# Side-chain swaps in a minibinder against a DUF6378 domain-containing protein

The target was a DUF6378 domain-containing protein.

Target sequence: MSTQDNSNVQDAGKLASEVGEVIANRNGTHGDPIENHDHIADLWNAYLGVRSGSNNGNSRVLRRPLRGDEVADMMILLKLSRKHVGGMDTDHYRDSIGYAAIASLYVPEGHDNAAEAQE

Starting binder sequence: SLESAQRKLMPIMQKIMGALAGEEEVDVDEVEEEVEEVLEEFEEEGEDTDELAEHLSEAIAMLRAQ

In silico complex, binder last:
């Protein structure tokens, strides 16, 4: 008997829970999220190699290849850009939460807060 | 032109990346055709696309397996 069903706090929490359910069900339809995002990083790294030009034989765009967690970070930026240009839509926030959760899979075991928990 | 090929590639990559991320469903056969067309443009412009083509093929295979 929750009395929280219509509160703003409960609504925000419910959205996050719905994203979690989608992620949990992805293996049945979309495969391993780390493998998928690592492969998306491979696509970005190959694209950036072509775009930077082959004339020098040296890519100057990145000091190192992108990782899958950085792909997820860039997707969040894309969702924020779509919100800025196209207006408010719950899907932009749902997607951003999902990508943040995917990126969190790359945090090494034992770290609680990447910015502050480093030991 | 190379700029034209680059501009055509990004929307295709966005479809593939969105499908791999589980955000959307795509018609994999249609996307495969788009990939083949854009890779042909890069090759006509003299670009070495071997690595890009390999990763795009793997991505398409992953989508078909899902």
């Amino acid at each position: 008997m929750s009395t929280q069903d219509n509160s703003n706090v409960q609504d925000a929490g419910k959205l996050a829970s719905e994203v979690g359910e989608v992620i949990a069900n992805r293996n049945g339809t979309h495969g391993d999220p780390i493998e998928n995002h690592d492969h998306i990083a491979d696509l970005w790294n190959a694209y950036l190699g072509v775009r930077s030009g082959s004339n020098n034989g040296n890519s100057r765009v990145l000091r190192r290849p992108l990782r899958g967690d950085e792909v997820a970070d860039m997707m969040i930026l894309l969702k924020l850009s779509r919100k800025h240009v196209g207006g408010m839509d719950t899907d932009h926030y749902r997607d951003s939460i999902g990508y943040a959760a995917i990126a969190s899979l790359y945090v090494p075991e034992g770290h609680d807060n990447a910015a502050e928990a480093q030991e | 032109s190379l700029e034209s090929a680059q501009r055509k590639l990004m929307p295709i990559m966005q479809k593939i990346m969105g499908a791999l991320a589980g955000e959307e469903e795509v018609d994999v056969d249609e996307v495969e055709e788009e990939v083949e067309e854009v890779l042909e443009e890069f090759e006509e412009e003299g670009e070495d696309t071997d690595e890009l083509a390999e990763h795009l093929s793997e991505a398409i295979a992953m989508l078909r397996a899902q």

All structures and outcomes here were computed by a predictive model, and none was tested experimentally.

## Trial 1: A21->G

Swapping A21->G in the binder's first helix lowered predicted affinity, so the starting design remained the reference, the best design so far. Alanine had packed against target Y99 and formed a backbone hydrogen bond with target R26. With glycine, the model could not place the binder reliably. Losing the methyl group may have cost both packing and helix stability.

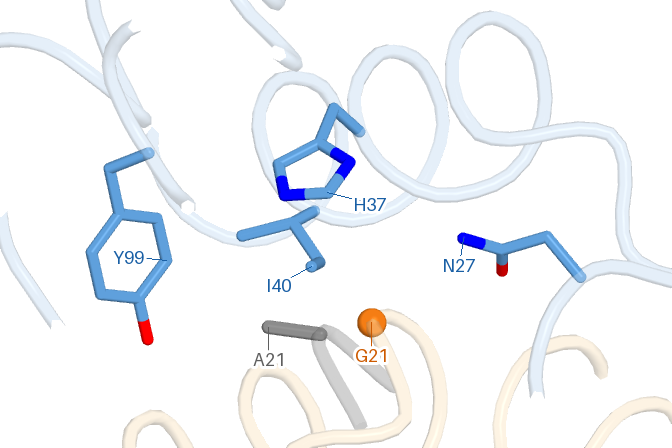
A21->G beside target N27, H37, I40 and Y99, with the old side chain gray, the new one orange and target residues blue. Here and below, any dashes link polar atoms that lie close in one sampled model; some don't hold up in repeat predictions, and the text doesn't count them.

## Trial 2: E51->D

With E51->D in the binder's third helix, predicted affinity rose, and this variant became the reference. The swap shortened the side chain while keeping its negative charge. Both residues only grazed target A46, so the contacts did not explain the gain.

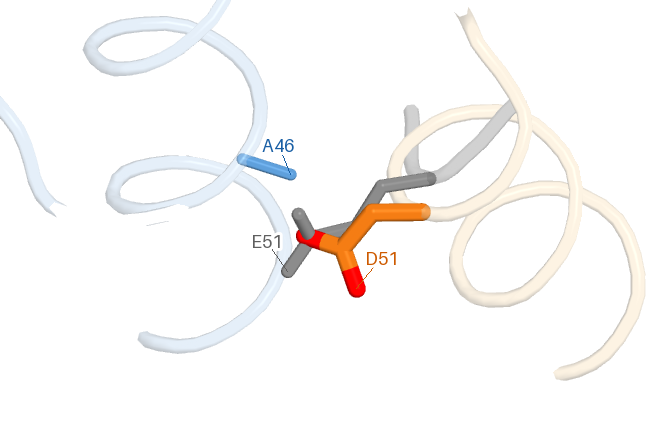
E51->D beside target A46.

## Trial 3: A21->S

Predicted affinity fell with A21->S, and the reference stood. In this reference, alanine lightly touched target R26, H37, I40 and Y99. Serine hydrogen-bonded to Y99 and made a backbone hydrogen bond with R26, while binder M13 gained packing on target W44. The new bonds may not have repaid the cost of shielding a hydroxyl from water.

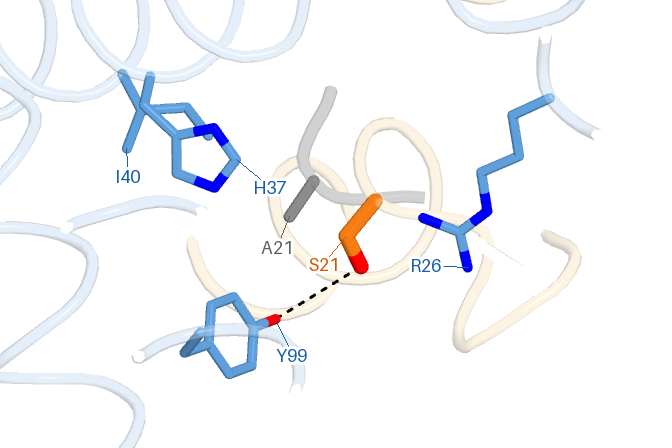
A21->S beside target R26, H37, I40 and Y99.

## Trial 4: L9->G

L9->G, in the first helix, caused a large decrease in predicted affinity and was discarded. Leucine had packed against target Y47, which glycine hardly reached. Binder Q6 gained contacts with target Y47 and R51, but binder L20 lost its backbone hydrogen bond to target N36. Uncovering the aromatic ring and loosening the helix probably both hurt.

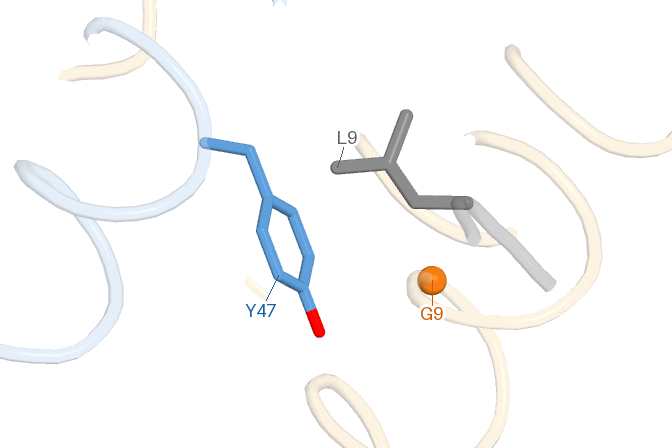
L9->G beside target Y47.

## Trial 5: M62->Y

M62->Y, late in the third helix, increased predicted affinity and joined D51 in the reference. Methionine had packed against target E35, N36 and H39. Tyrosine kept that packing and added hydrogen bonds to E35 and N36, suggesting that a ring bearing a hydroxyl suited this polar patch.

Elsewhere, binder Q6 gained a hydrogen bond to target R51, and binder I16 and A59 packed onto target L43. Binder H55, E58 and A59 lost contacts with target H39.

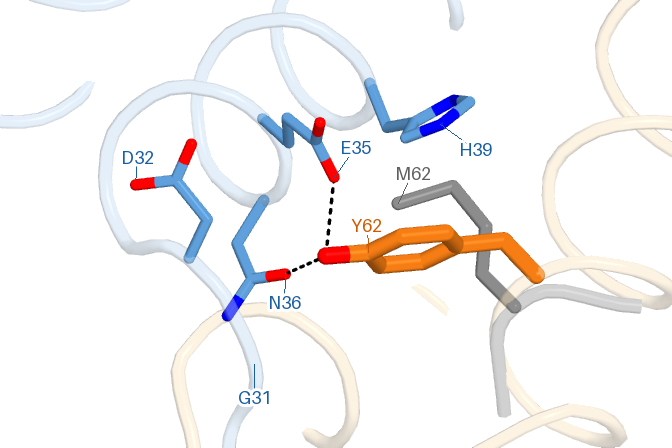
M62->Y beside target G31, D32, E35, N36 and H39.

## Trial 6: D51->G

Predicted affinity was essentially unchanged by D51->G, and the reference kept aspartate, which now rested against target N56. Glycine instead formed a backbone-to-backbone hydrogen bond with target N55. Binder Q6 lost its hydrogen bond to target R51, and binder E58 came close to the similarly charged target D42. These changes may have offset one another.

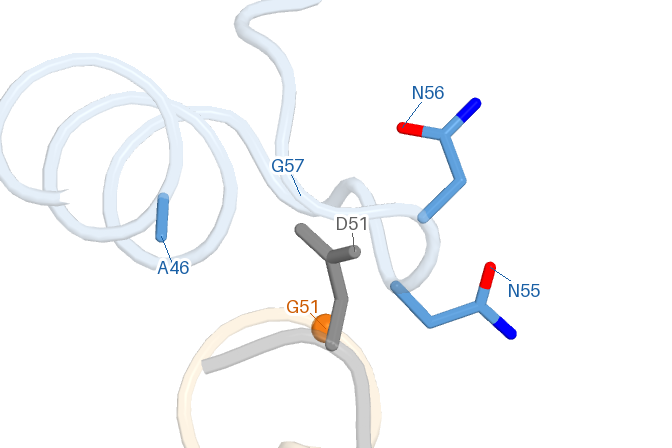
D51->G beside target A46, N55, N56 and G57.

## Trial 7: D51->Y

D51->Y left predicted affinity about level, so the reference did not change. Where aspartate had packed on target N56, tyrosine spread across target A46, N55, N56 and G57. The hydrogen bond between binder Q6 and target R51 disappeared. The position apparently tolerated very different sizes without rewarding broader contact.

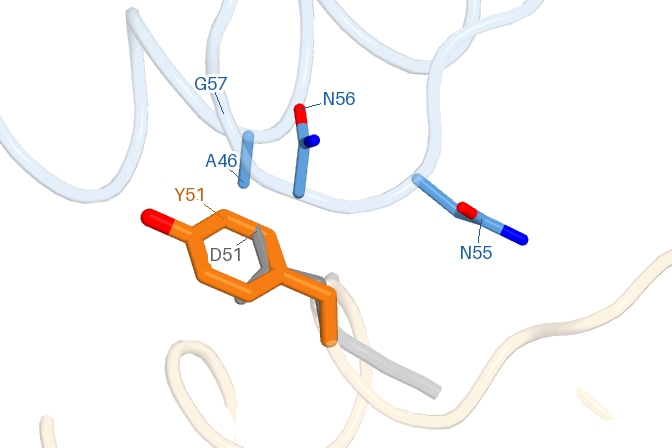
D51->Y beside target A46, N55, N56 and G57.

## Trial 8: D51->N

The swap D51->N raised predicted affinity, giving a new reference with N51 and Y62. The amide packed against target G57 in place of N56, and binder Q6 added packing on target R51 while keeping its hydrogen bond. Removing the charge could not be the whole explanation, since glycine and tyrosine were neutral too. A compact polar group may have fitted this target loop without disturbing Q6.

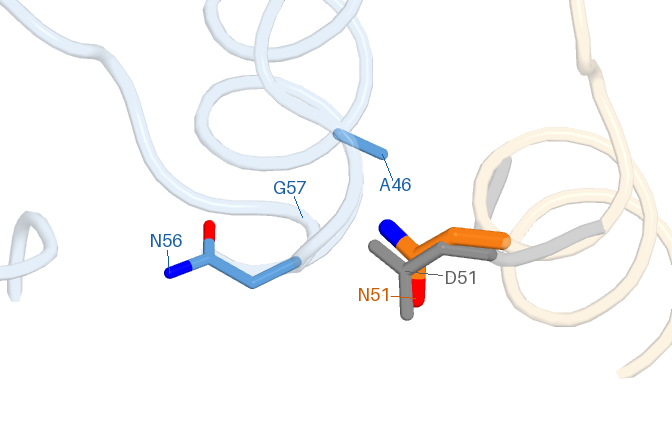
D51->N beside target A46, N56 and G57.

## Trial 9: A21->V

Predicted affinity fell sharply with A21->V, which was not kept. Like alanine, valine only brushed target H37, I40 and Y99, and it also grazed target R26. Binder Q6 lost its hydrogen bond to target R51, while binder L20 and E23 lost packing on target H39 and Y99, respectively. Glycine, serine and valine all favor helices less than alanine does, which may explain their shared direction. Valine's branching may also have crowded the site.

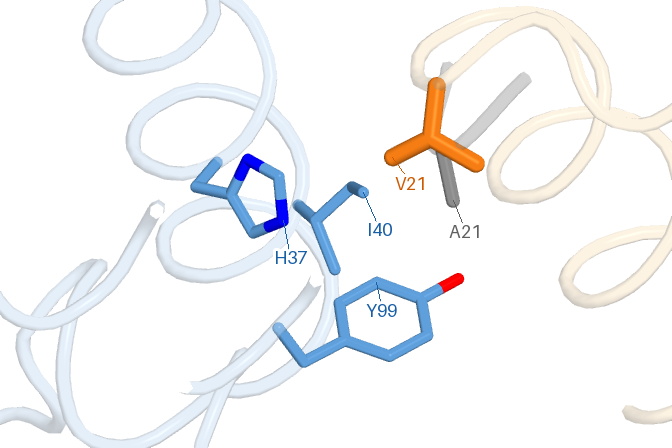
A21->V beside target H37, I40 and Y99.

## Trial 10: Y62->K

Y62->K decreased predicted affinity, and tyrosine stayed. Lysine formed a salt bridge with target E35 and a hydrogen bond to target H39, but gave up tyrosine's packing on both and its contacts with target N36. Binder H55 and Q66 gained hydrogen bonds, while binder Q6, I16 and H55 lost packing. An exposed charge pair seemed a poor substitute for a ring that both packed and hydrogen-bonded.

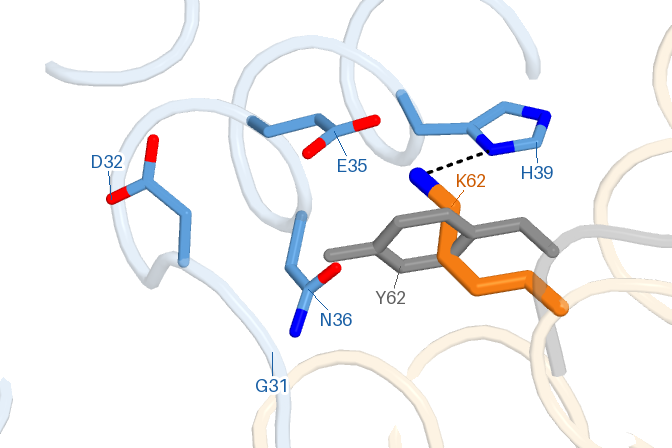
Y62->K beside target G31, D32, E35, N36 and H39.

## Trial 11: L9->A

A steep fall in predicted affinity followed L9->A, so the reference kept leucine. Alanine scarcely touched target Y47, and binder Q6 lost its hydrogen bond to target R51. Because alanine supports helices well, this result pointed to lost packing on Y47 as the problem it shared with glycine.

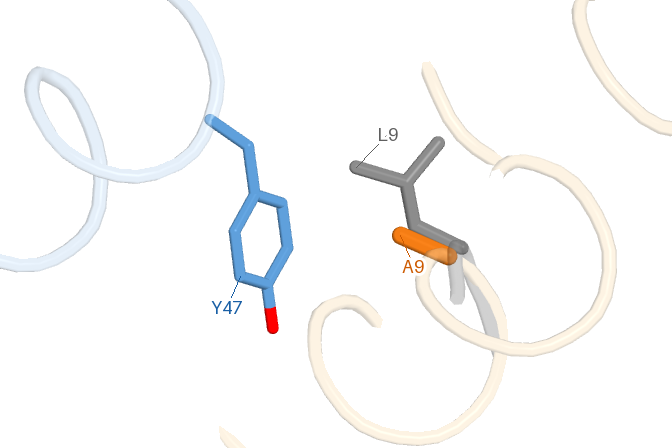
L9->A beside target Y47.

## Trial 12: E23->M

With E23->M, in the loop after the binder's first helix, predicted affinity decreased greatly, and the swap was dropped. Glutamate had formed a salt bridge with target K79 and had both hydrogen-bonded to and packed against target Y99. The methionine variant had no dependable modelled position. Those polar interactions probably outweighed any repulsion between glutamate and nearby target D95.

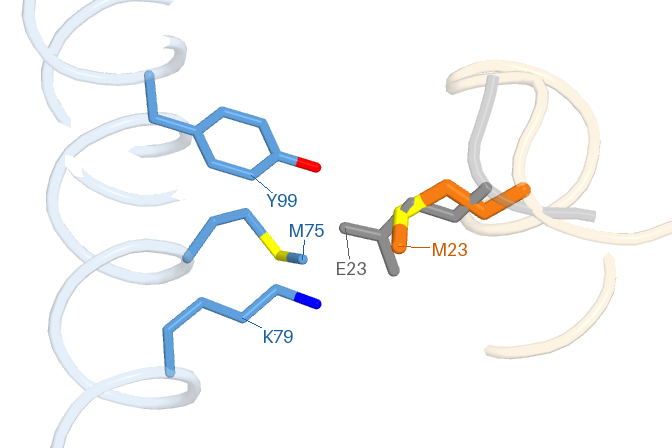
E23->M beside target M75, K79 and Y99.

## Trial 13: M13->W

M13->W, in the first helix, sent predicted affinity far down, and the reference was retained. Methionine had packed against target L43 and Y47, whereas the tryptophan variant could not be positioned with confidence. A flexible chain may have fitted between these residues where a rigid double ring could not.

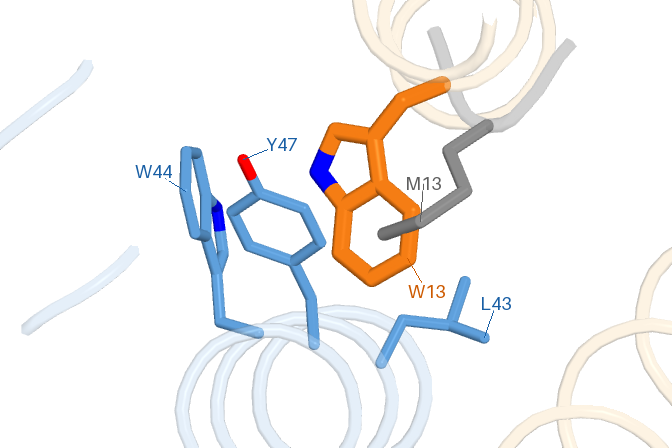
M13->W beside target L43, W44 and Y47.

## Trial 14: L9->W

Predicted affinity decreased markedly with L9->W, leaving the reference in place. Tryptophan still packed on target Y47, but binder M10 and M13 lost their packing on that ring, and binder I16 lost its packing on target L43. The extra bulk probably displaced these neighbors. Together with glycine and alanine, this suggested a need for a medium-sized hydrophobic side chain.

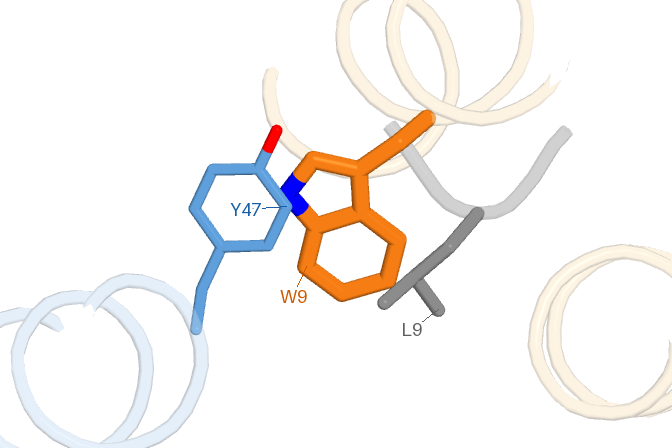
L9->W beside target Y47.

## Trial 15: E23->L

E23->L produced a large fall in predicted affinity and was set aside. The model found no convincing arrangement for the complex. Like methionine, leucine could replace neither the salt bridge to target K79 nor the hydrogen bond to target Y99, so hydrophobic packing alone appeared insufficient here.

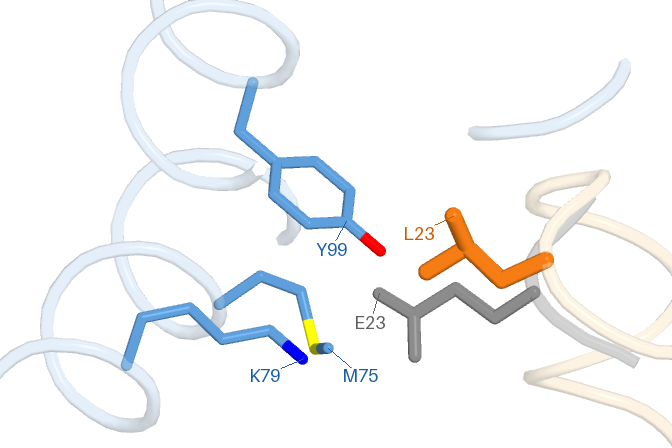
E23->L, with the variant laid onto the earlier design's pose, beside target M75, K79 and Y99.

## Trial 16: M10->K

After M10->K in the first helix, predicted affinity fell steeply, and methionine was kept. It had packed against target W44 and Y47, whereas lysine made no consistent target contact. Binder Q6 also lost its hydrogen bond to target R51, and binder E23 its packing on target Y99. The charged tip probably preferred water to this aromatic patch.

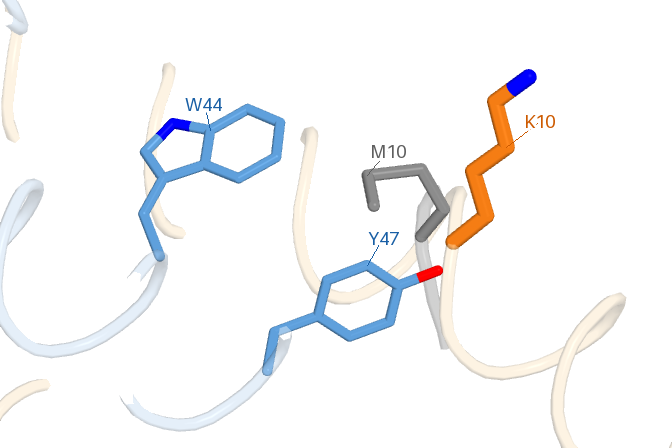
M10->K beside target W44 and Y47.

## The best design and what the target wanted

The best design was the reference from trial 8, differing from the start by E51->N and M62->Y. Its predicted affinity had risen greatly overall, and its interface was modelled with confidence.

Final binder sequence: SLESAQRKLMPIMQKIMGALAGEEEVDVDEVEEEVEEVLEEFEEEGEDTDNLAEHLSEAIAYLRAQ

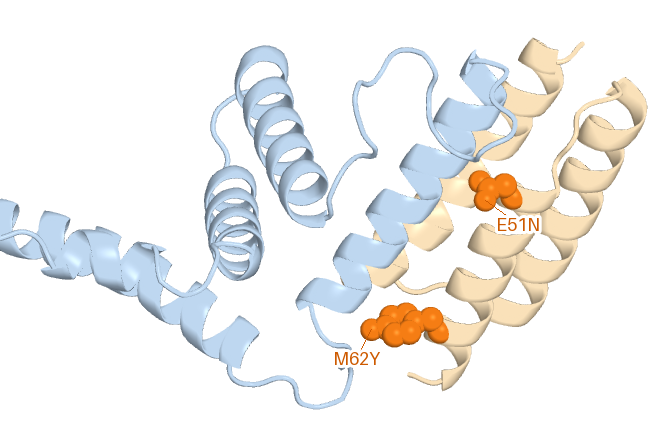
The whole final complex, with the target pale blue, the binder pale orange and the side chains that differ from the start as orange spheres.

The predictions favored medium-sized hydrophobic side chains at binder L9, M10 and M13, covering target L43, W44 and Y47. Binder I16, M17, L20, F42, L52, L56 and A59 extended the nonpolar packing, and binder Q6 and H55 added further contacts, though none of these was varied.

Around that core, the predictions favored alanine at binder position 21, glutamate at 23 to engage target K79 and Y99, and tyrosine at 62 to pack and hydrogen-bond at target E35 and N36. Binder position 51 was tolerant, with asparagine the best residue tried.

The changes to avoid in the binder, by these predictions, were shrinking L9, placing tryptophan at 9 or 13, placing lysine at 10 or 62, making 23 hydrophobic, and exchanging A21 for glycine, serine or valine.